Student: The target is the IrrE N-terminal-like domain-containing protein.

Target sequence: MSSYALTEPSNLSYSAISAYAEKVGEHHGIYSRDGVADIHSLVAKLGGHVMASTSRESLHVREIGDFTINVPATTSPRRDRFTIAHELGHYFLHYLLPKREGEQGYGRGGRNRAETEANVFASSLLMPESKFREQCHRREDAWRAALHFDVSPAAAEVRAQVLRIP

Starting minibinder sequence: MESEIERKIREIYKEYGGFTPAAFLELLARLKNNPDKSPATKRLLEEYERLAKSKGYEDYFSA

In silico complex, binder last:
Amino acid sequence: MSSYALTEPSNLSYSAISAYAEKVGEHHGIYSRDGVADIHSLVAKLGGHVMASTSRESLHVREIGDFTINVPATTSPRRDRFTIAHELGHYFLHYLLPKREGEQGYGRGGRNRAETEANVFASSLLMPESKFREQCHRREDAWRAALHFDVSPAAAEVRAQVLRIP
Amino acid sequence: MESEIERKIREIYKEYGGFTPAAFLELLARLKNNPDKSPATKRLLEEYERLAKSKGYEDYFSA
Repeated sequence: MSSYALTEPSNLSYSAISAYAEKVGEHHGIYSRDGVADIHSLVAKLGGHVMASTSRESLHVREIGDFTINVPATTSPRRDRFTIAHELGHYFLHYLLPKREGEQGYGRGGRNRAETEANVFASSLLMPESKFREQCHRREDAWRAALHFDVSPAAAEVRAQVLRIP
Repeated sequence: MESEIERKIREIYKEYGGFTPAAFLELLARLKNNPDKSPATKRLLEEYERLAKSKGYEDYFSA
């Protein structure tokens, strides 16, 4: 079994993952008054580095406070925001919370619980619930929220659905 | 009679085997999402936050 085949999920409820992500962002003071996350500031405060790379590892953790997030060399700043937030999901949920020790690598993609957990973390970190509800009163307003939070329209639409925006 | 929030806390403790970091995060979510802002609910949140702090669980939010 390759080291990138499976990541053990936290098995927290999605509500707990969302609360965790928002608490991380609040703790590190990364939100503007309007709830926009400075995701690169968060990485730096945690001791991490973001690298443009061809590496098959999307996240490499050497130890708590020392990690590298590898983003594809051909991507967009908006996609980079979600990718970085997703890898932070792995750092918090799948390294820090279970108290893993030593070097760990995390691969790109897949359809499994751990990947879903990292996506929920990323979505909640970038689009905190109270601020999202201020920007999105109805499902058809998700495009406004996408512009506000600098995320894809698809990500904002999923967030609206999860938050049960009418 | 057991309140809804007390029942949810008991279920979380049963699932996680006590006040673990995962249990704390589940409790945090439930209390943040609880529309009941009664003094009892607020005291319960404060008690669990104090307990989590004494166990070092707030370290899971920081580097």

Tutor: Every structure here is a model, and every effect on binding is computed from such models rather than measured.

Student: The first step is A29D. The binder's Ala29, in helix 2, rests against target Ser15 and Ala16. Would this substitution leave binding unaffected?

Tutor: No, predicted binding drops sharply, and no reliable bound arrangement emerges. Aspartate probably brings too much bulk and charge to a close fit against the target helix. The starting design remains the parent, the best so far, on which the next step builds.

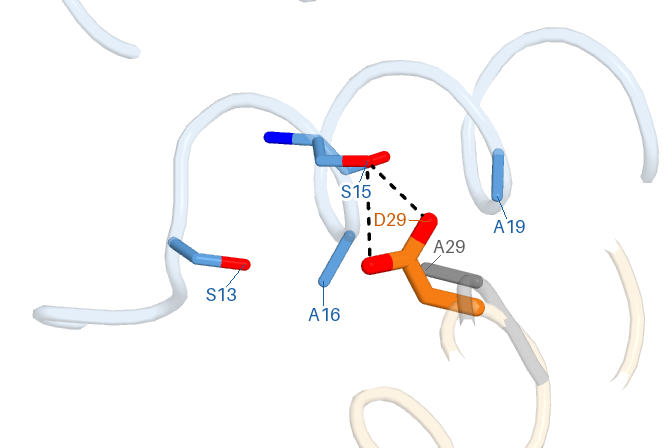
A29D, with the old side chain in gray, the new in orange, and target Ser13, Ser15, Ala16 and Ala19 in blue. Throughout, dashed lines are the polar contacts of just the one model drawn; the text follows the consensus of the predictions, so the two can differ.

Student: Binder Glu47, in helix 3, has no persistent target contact. True or false: E47K binds less tightly than the parent.

Tutor: False; it is predicted to bind much more tightly and becomes the parent. Lys47 makes no lasting contact either. Elsewhere, binder Ala63 gains a backbone hydrogen bond to target Tyr91 and contact with Leu96, while binder Tyr60 stops packing against target Tyr20. The charge reversal may act indirectly, through electrostatics or helix positioning.

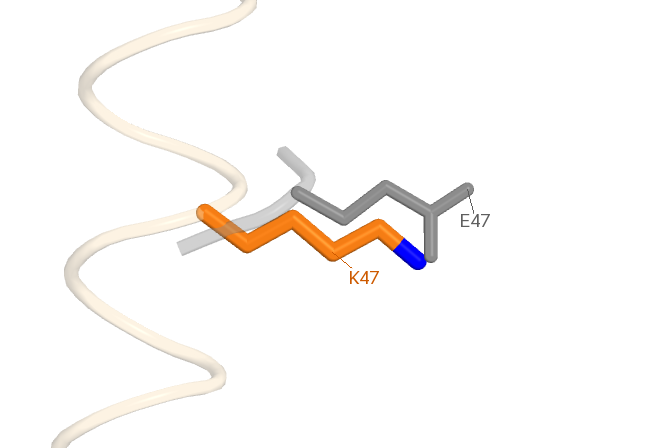
E47K, with no target residue near enough to draw.

Student: A63R replaces that terminal alanine, next to target Tyr91 and Leu96. Would swapping the parent for this variant improve our binder?

Tutor: No, the prediction is a major setback, with no dependable placement on the target. A long, charged arginine may be hard to accommodate beside these hydrophobic target residues.

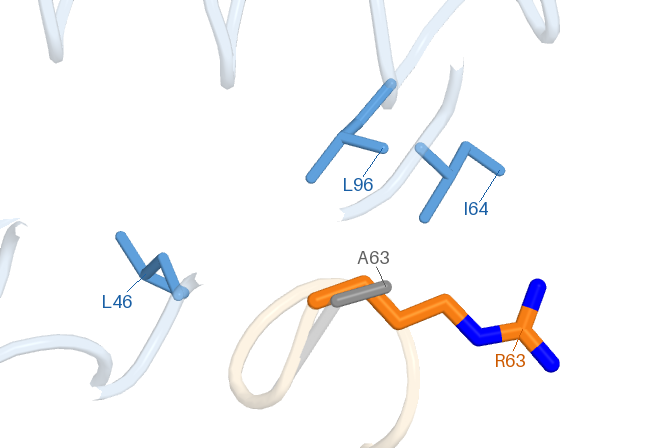
A63R with target Leu46, Ile64 and Leu96.

Student: Binder Glu26, in helix 2, touches target Leu12, Ser13 and Ala16, hydrogen bonding to both the backbone and side chain of Ser13. Is binding preserved with E26W?

Tutor: No, modelled binding is greatly reduced, and the binder's position becomes uncertain. Tryptophan is bulky and cannot accept hydrogen bonds as a carboxylate does, which likely costs the grip on Ser13.

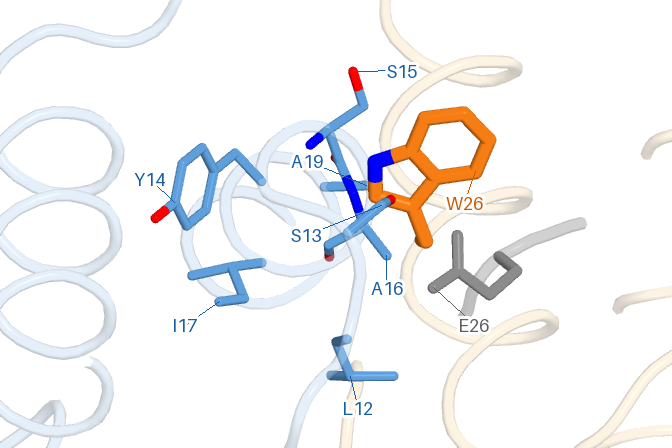
E26W laid onto the parent's pose, with target Leu12, Ser13 and Ala16 among the residues drawn.

Student: Ser62, in the binder's tail, lies against target His27. Does S62G reduce binding?

Tutor: No, it increases predicted binding and is carried forward. Gly62 only brushes target His28, Leu46, Phe92 and Leu96, and binder Ala63 loses its contacts with target Tyr91 and Leu96. The contacts don't explain the gain; perhaps glycine lets the tail settle with less strain.

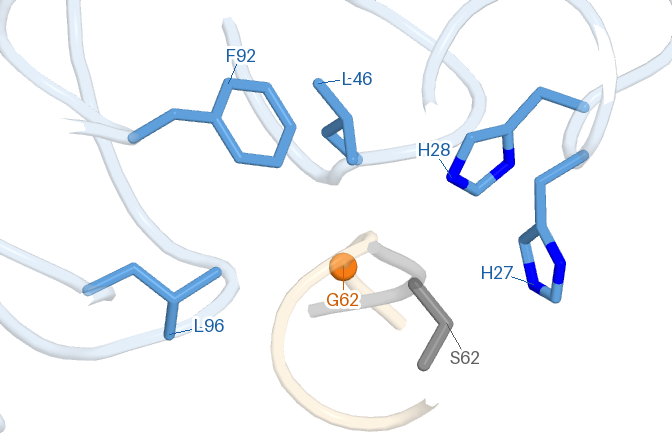
S62G with target His27, His28, Leu46, Phe92 and Leu96.

Student: Binder Glu15, in helix 1, has no regular partner on the target. Is it true that E15K would leave binding unaffected?

Tutor: Yes, predicted binding is essentially unaffected, so the parent stays. Lys15 just grazes target Asn11, apparently adding little.

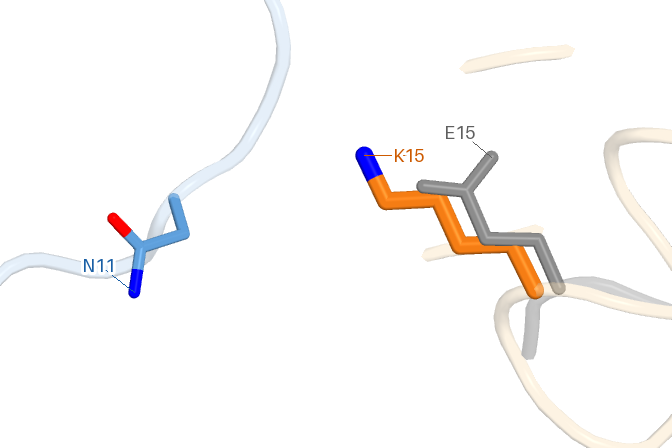
E15K with target Asn11.

Student: Binder Leu28, in helix 2, meets target Ala19 and Lys23. True or false: L28I binds less tightly than the parent.

Tutor: True, it is expected to bind far less tightly. Ile28 touches the same residues, so the contacts alone give no explanation. Isoleucine branches nearer the backbone, which may suit this helix or its packing poorly.

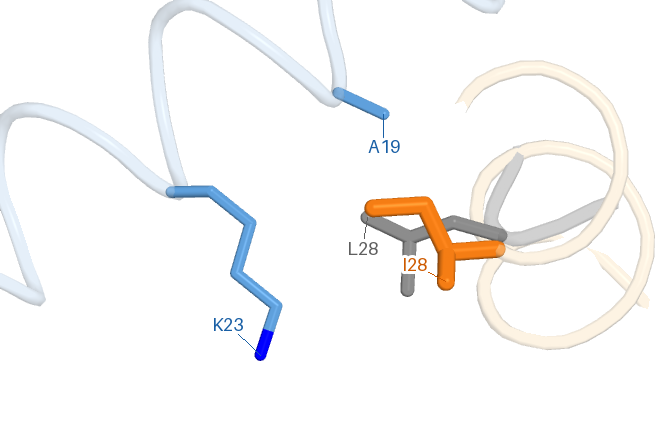
L28I with target Ala19 and Lys23.

Student: Binder Leu25, also in helix 2, nestles against target Tyr20 and Leu97. Would L25Y improve on the parent?

Tutor: No, it is a large predicted setback. Tyr25 contacts target Ala16 and Tyr20. Binder Tyr60 gains a hydrogen bond to target Lys99, but binder Glu26, Leu28 and Ala29 lose their packing against target Leu12, Ala19 and Ala16, respectively. The larger ring seems to lever helix 2 out of place.

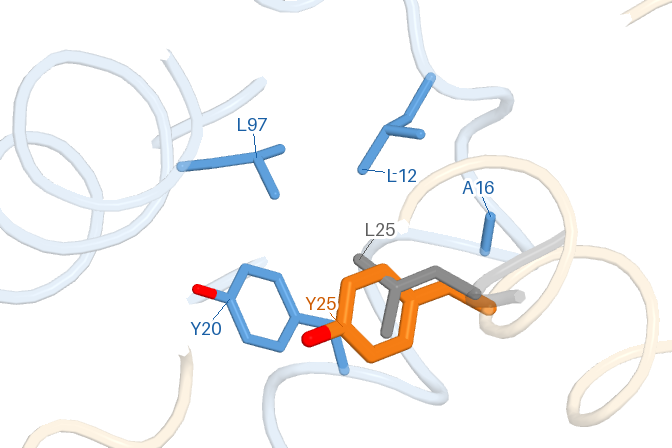
L25Y with target Leu12, Ala16, Tyr20 and Leu97.

Student: Binder Tyr60, in helix 4, leans on target Leu96, Leu97 and Lys99, and its backbone hydrogen bonds to target Tyr20. Is binding preserved with Y60F?

Tutor: No, computed binding falls steeply, and no convincing complex forms. Only the hydroxyl is removed, and the backbone bond doesn't use it, so the cause is unclear. It may provide useful polarity near Lys99.

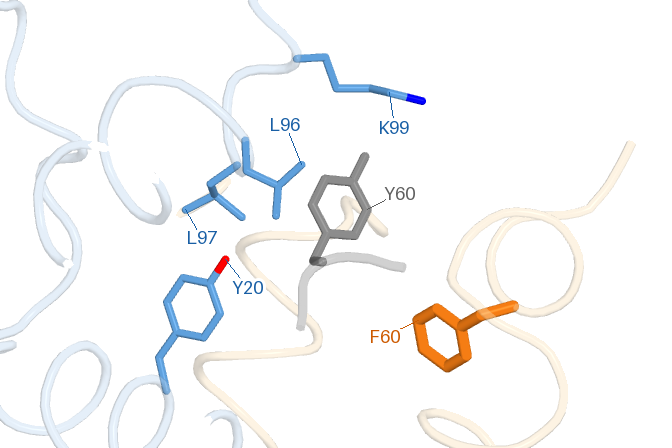
Y60F laid onto the parent's pose, with target Tyr20, Leu96, Leu97 and Lys99.

Student: Back to binder Glu26, which touches target Leu12 and Ala16 and hydrogen bonds to Ser13. Does E26N reduce binding?

Tutor: Yes, it greatly reduces predicted binding. Asn26 still bonds to the Ser13 side chain but loses the backbone bond and the packing. Binder Leu28 and Ala29 also lose target Ala19 and Ala16. Together with E26W, this suggests that the site needs glutamate's particular reach and carboxylate.

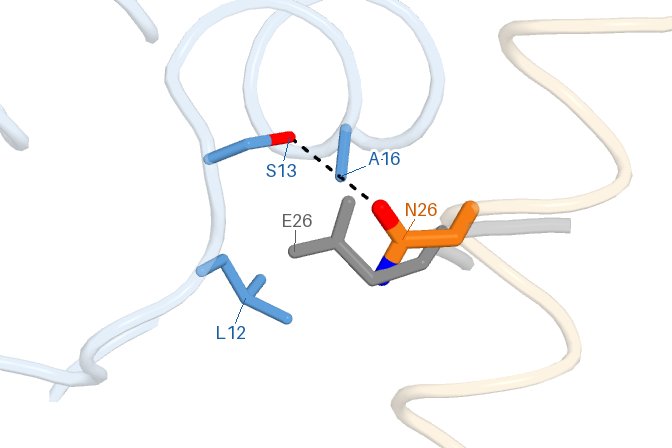
E26N with target Leu12, Ser13 and Ala16.

Student: Binder Arg30 sits in helix 2 without consistently touching the target. Would R30A give us a better binder?

Tutor: Yes, it is a predicted improvement and becomes the parent. Ala30 has no lasting contact either, so the benefit looks indirect. Alanine may steady the helix, or removing the charge may help.

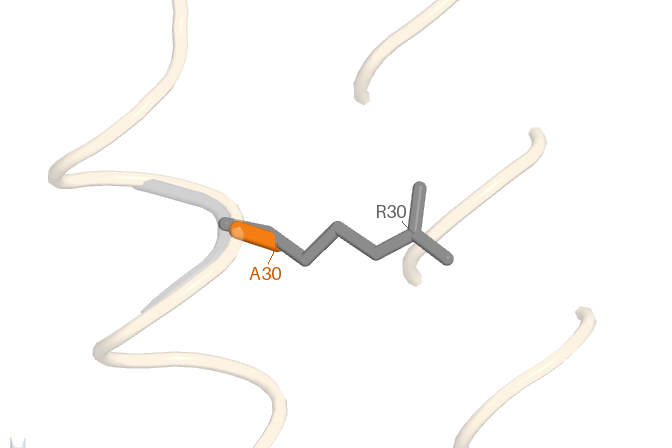
R30A, with no target residue near enough to draw.

Student: On this parent, binder Glu15 still lacks a regular target contact. Would E15K leave binding unaffected here?

Tutor: No, this time predicted binding drops sharply. Lys15 again only skims target Asn11, so the contacts don't account for the difference. The two parents differ only by R30A, suggesting that this charge reversal depends on its background.

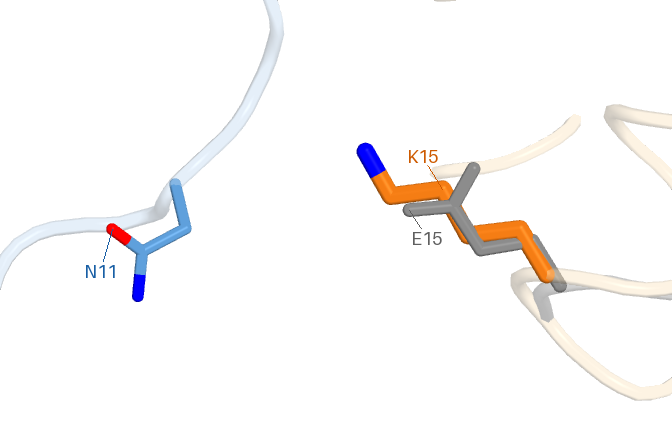
E15K in the parent carrying R30A, with target Asn11.

Student: Binder Asp59, in helix 4, makes glancing contact with target Leu96. True or false: D59I binds less tightly than the parent.

Tutor: False; modelled binding is roughly equal, and the parent is kept. Ile59 has the same faint contact, while binder Phe61 loses its packing against target Val24. Position 59 is probably too peripheral to reward a hydrophobic side chain.

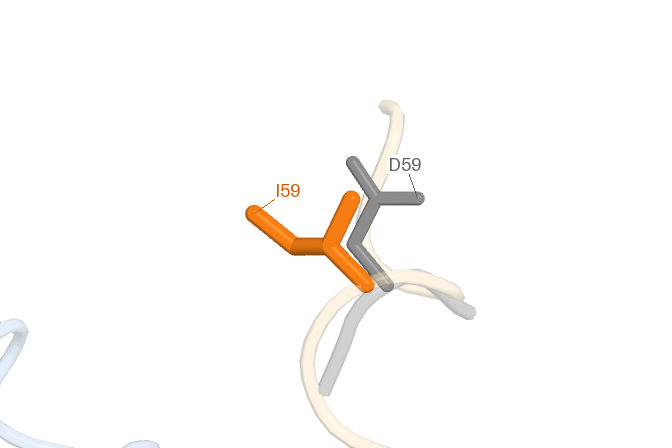
D59I, with no target residue near enough to draw.

Student: Binder Ala22, in helix 2, lightly touches target Leu12. Would switching to A22G be an improvement?

Tutor: No, it is a predicted setback. Gly22 keeps that light touch, but its flexibility may loosen a helix that carries much of the interface.

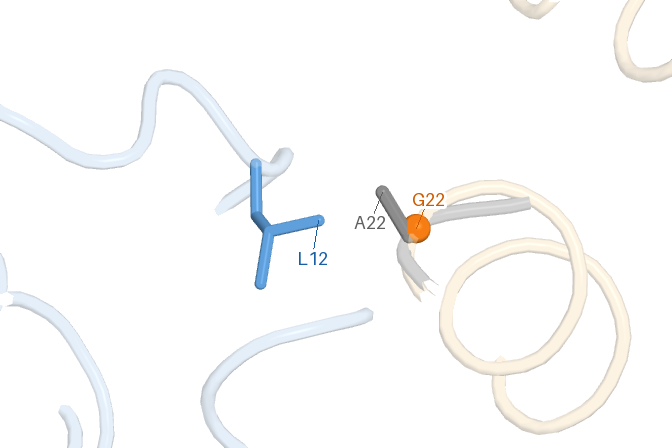
A22G with target Leu12.

Student: Binder Lys32, further along helix 2, has no stable target contact. Is binding preserved with K32R?

Tutor: No, it is predicted to be much reduced, even though Arg32 reaches target Ala19 and forms a salt bridge with target Glu22. Those contacts don't explain the loss, and they show that an added interaction need not make a better design.

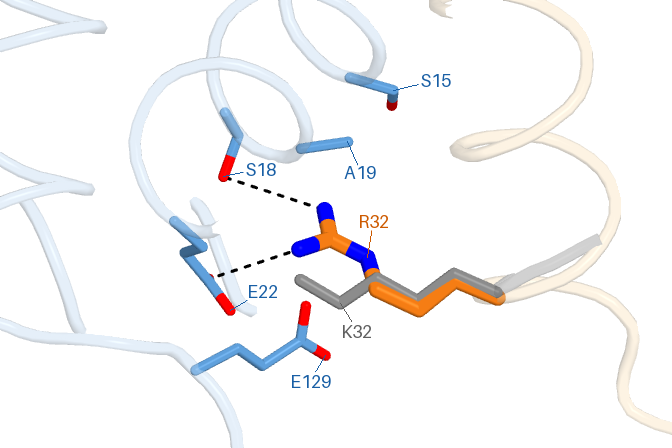
K32R with target Ser15, Ser18, Ala19, Glu22 and Glu129.

Student: Binder Ala29 still sits against target Ser15 and Ala16. Does A29F reduce binding?

Tutor: Yes, predicted binding falls a long way, leaving no trustworthy bound structure. Since both charged aspartate and hydrophobic phenylalanine fare badly here, lack of room is the likeliest shared cause.

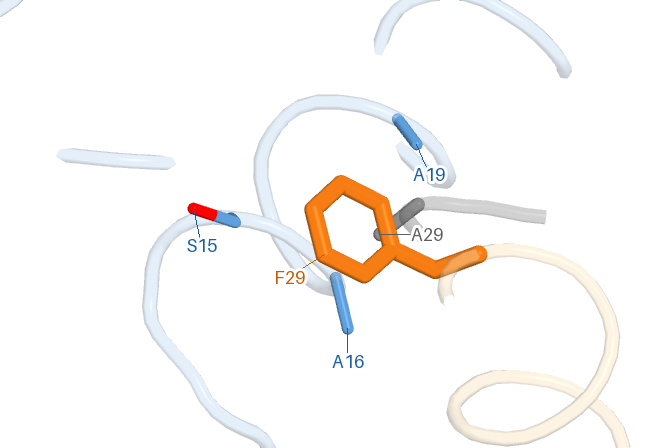
A29F with target Ser15, Ala16 and Ala19.

Student: Binder Phe61, in helix 4, lies among target Tyr20, Lys23, Val24 and His27, with a backbone hydrogen bond to His28. Is it true that F61L would leave binding unaffected?

Tutor: No, binding is expected to drop severely, and the binder finds no clear position. Leucine is also hydrophobic, but probably cannot cover this surface as the broad aromatic ring does.

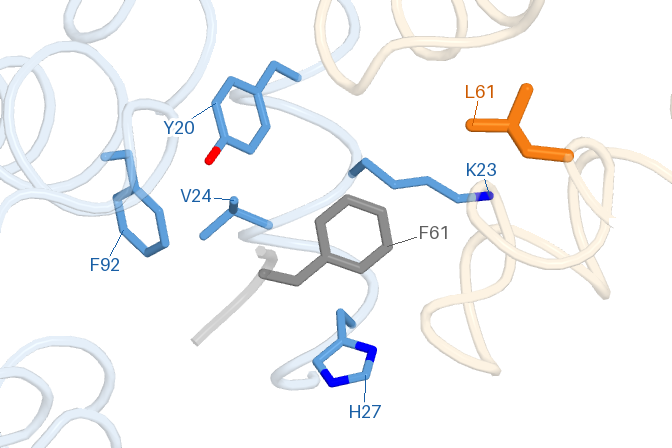
F61L laid onto the parent's pose, with target Tyr20, Lys23, Val24, His27 and Phe92.

Student: Which design ranks best overall?

Tutor: The one combining E47K, S62G and R30A, which is predicted to bind far better than the start.

Its sequence: MESEIERKIREIYKEYGGFTPAAFLELLAALKNNPDKSPATKRLLEKYERLAKSKGYEDYFGA

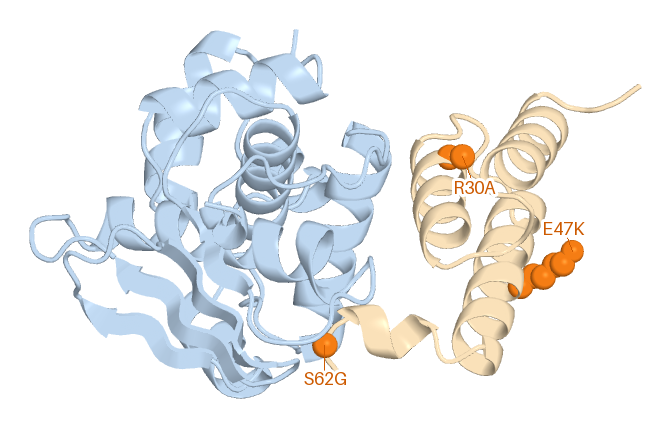
The final complex, with the target in pale blue, the binder in pale orange, and side chains that differ from the start as orange spheres.

Student: What does this target want from a binder?

Tutor: The predictions favor an interface carried by binder helices 2 and 4. Helix 2 does best with leucine at 25 against target Tyr20 and Leu97, glutamate at 26 hydrogen bonding to target Ser13, leucine at 28 against target Ala19, and a small alanine at 29 beside target Ser15 and Ala16.

In helix 4 they favor aromatics: Tyr60 against target Leu96, Leu97 and Lys99, and Phe61 against target Tyr20, Lys23, Val24 and His27. The final model also has binder Glu49 forming a salt bridge with target Lys23 and binder Glu58 touching target His27, though no step tests either.

The predicted gains lie outside the main contacts, with lysine at 47, alanine at 30 and glycine at 62. The predictions argue against extra bulk at 25 or 29, replacing Glu26, glycine at 22, and lysine at 15 alongside Ala30. They also disfavor L28I, K32R, Y60F and F61L, however conservative those substitutions look.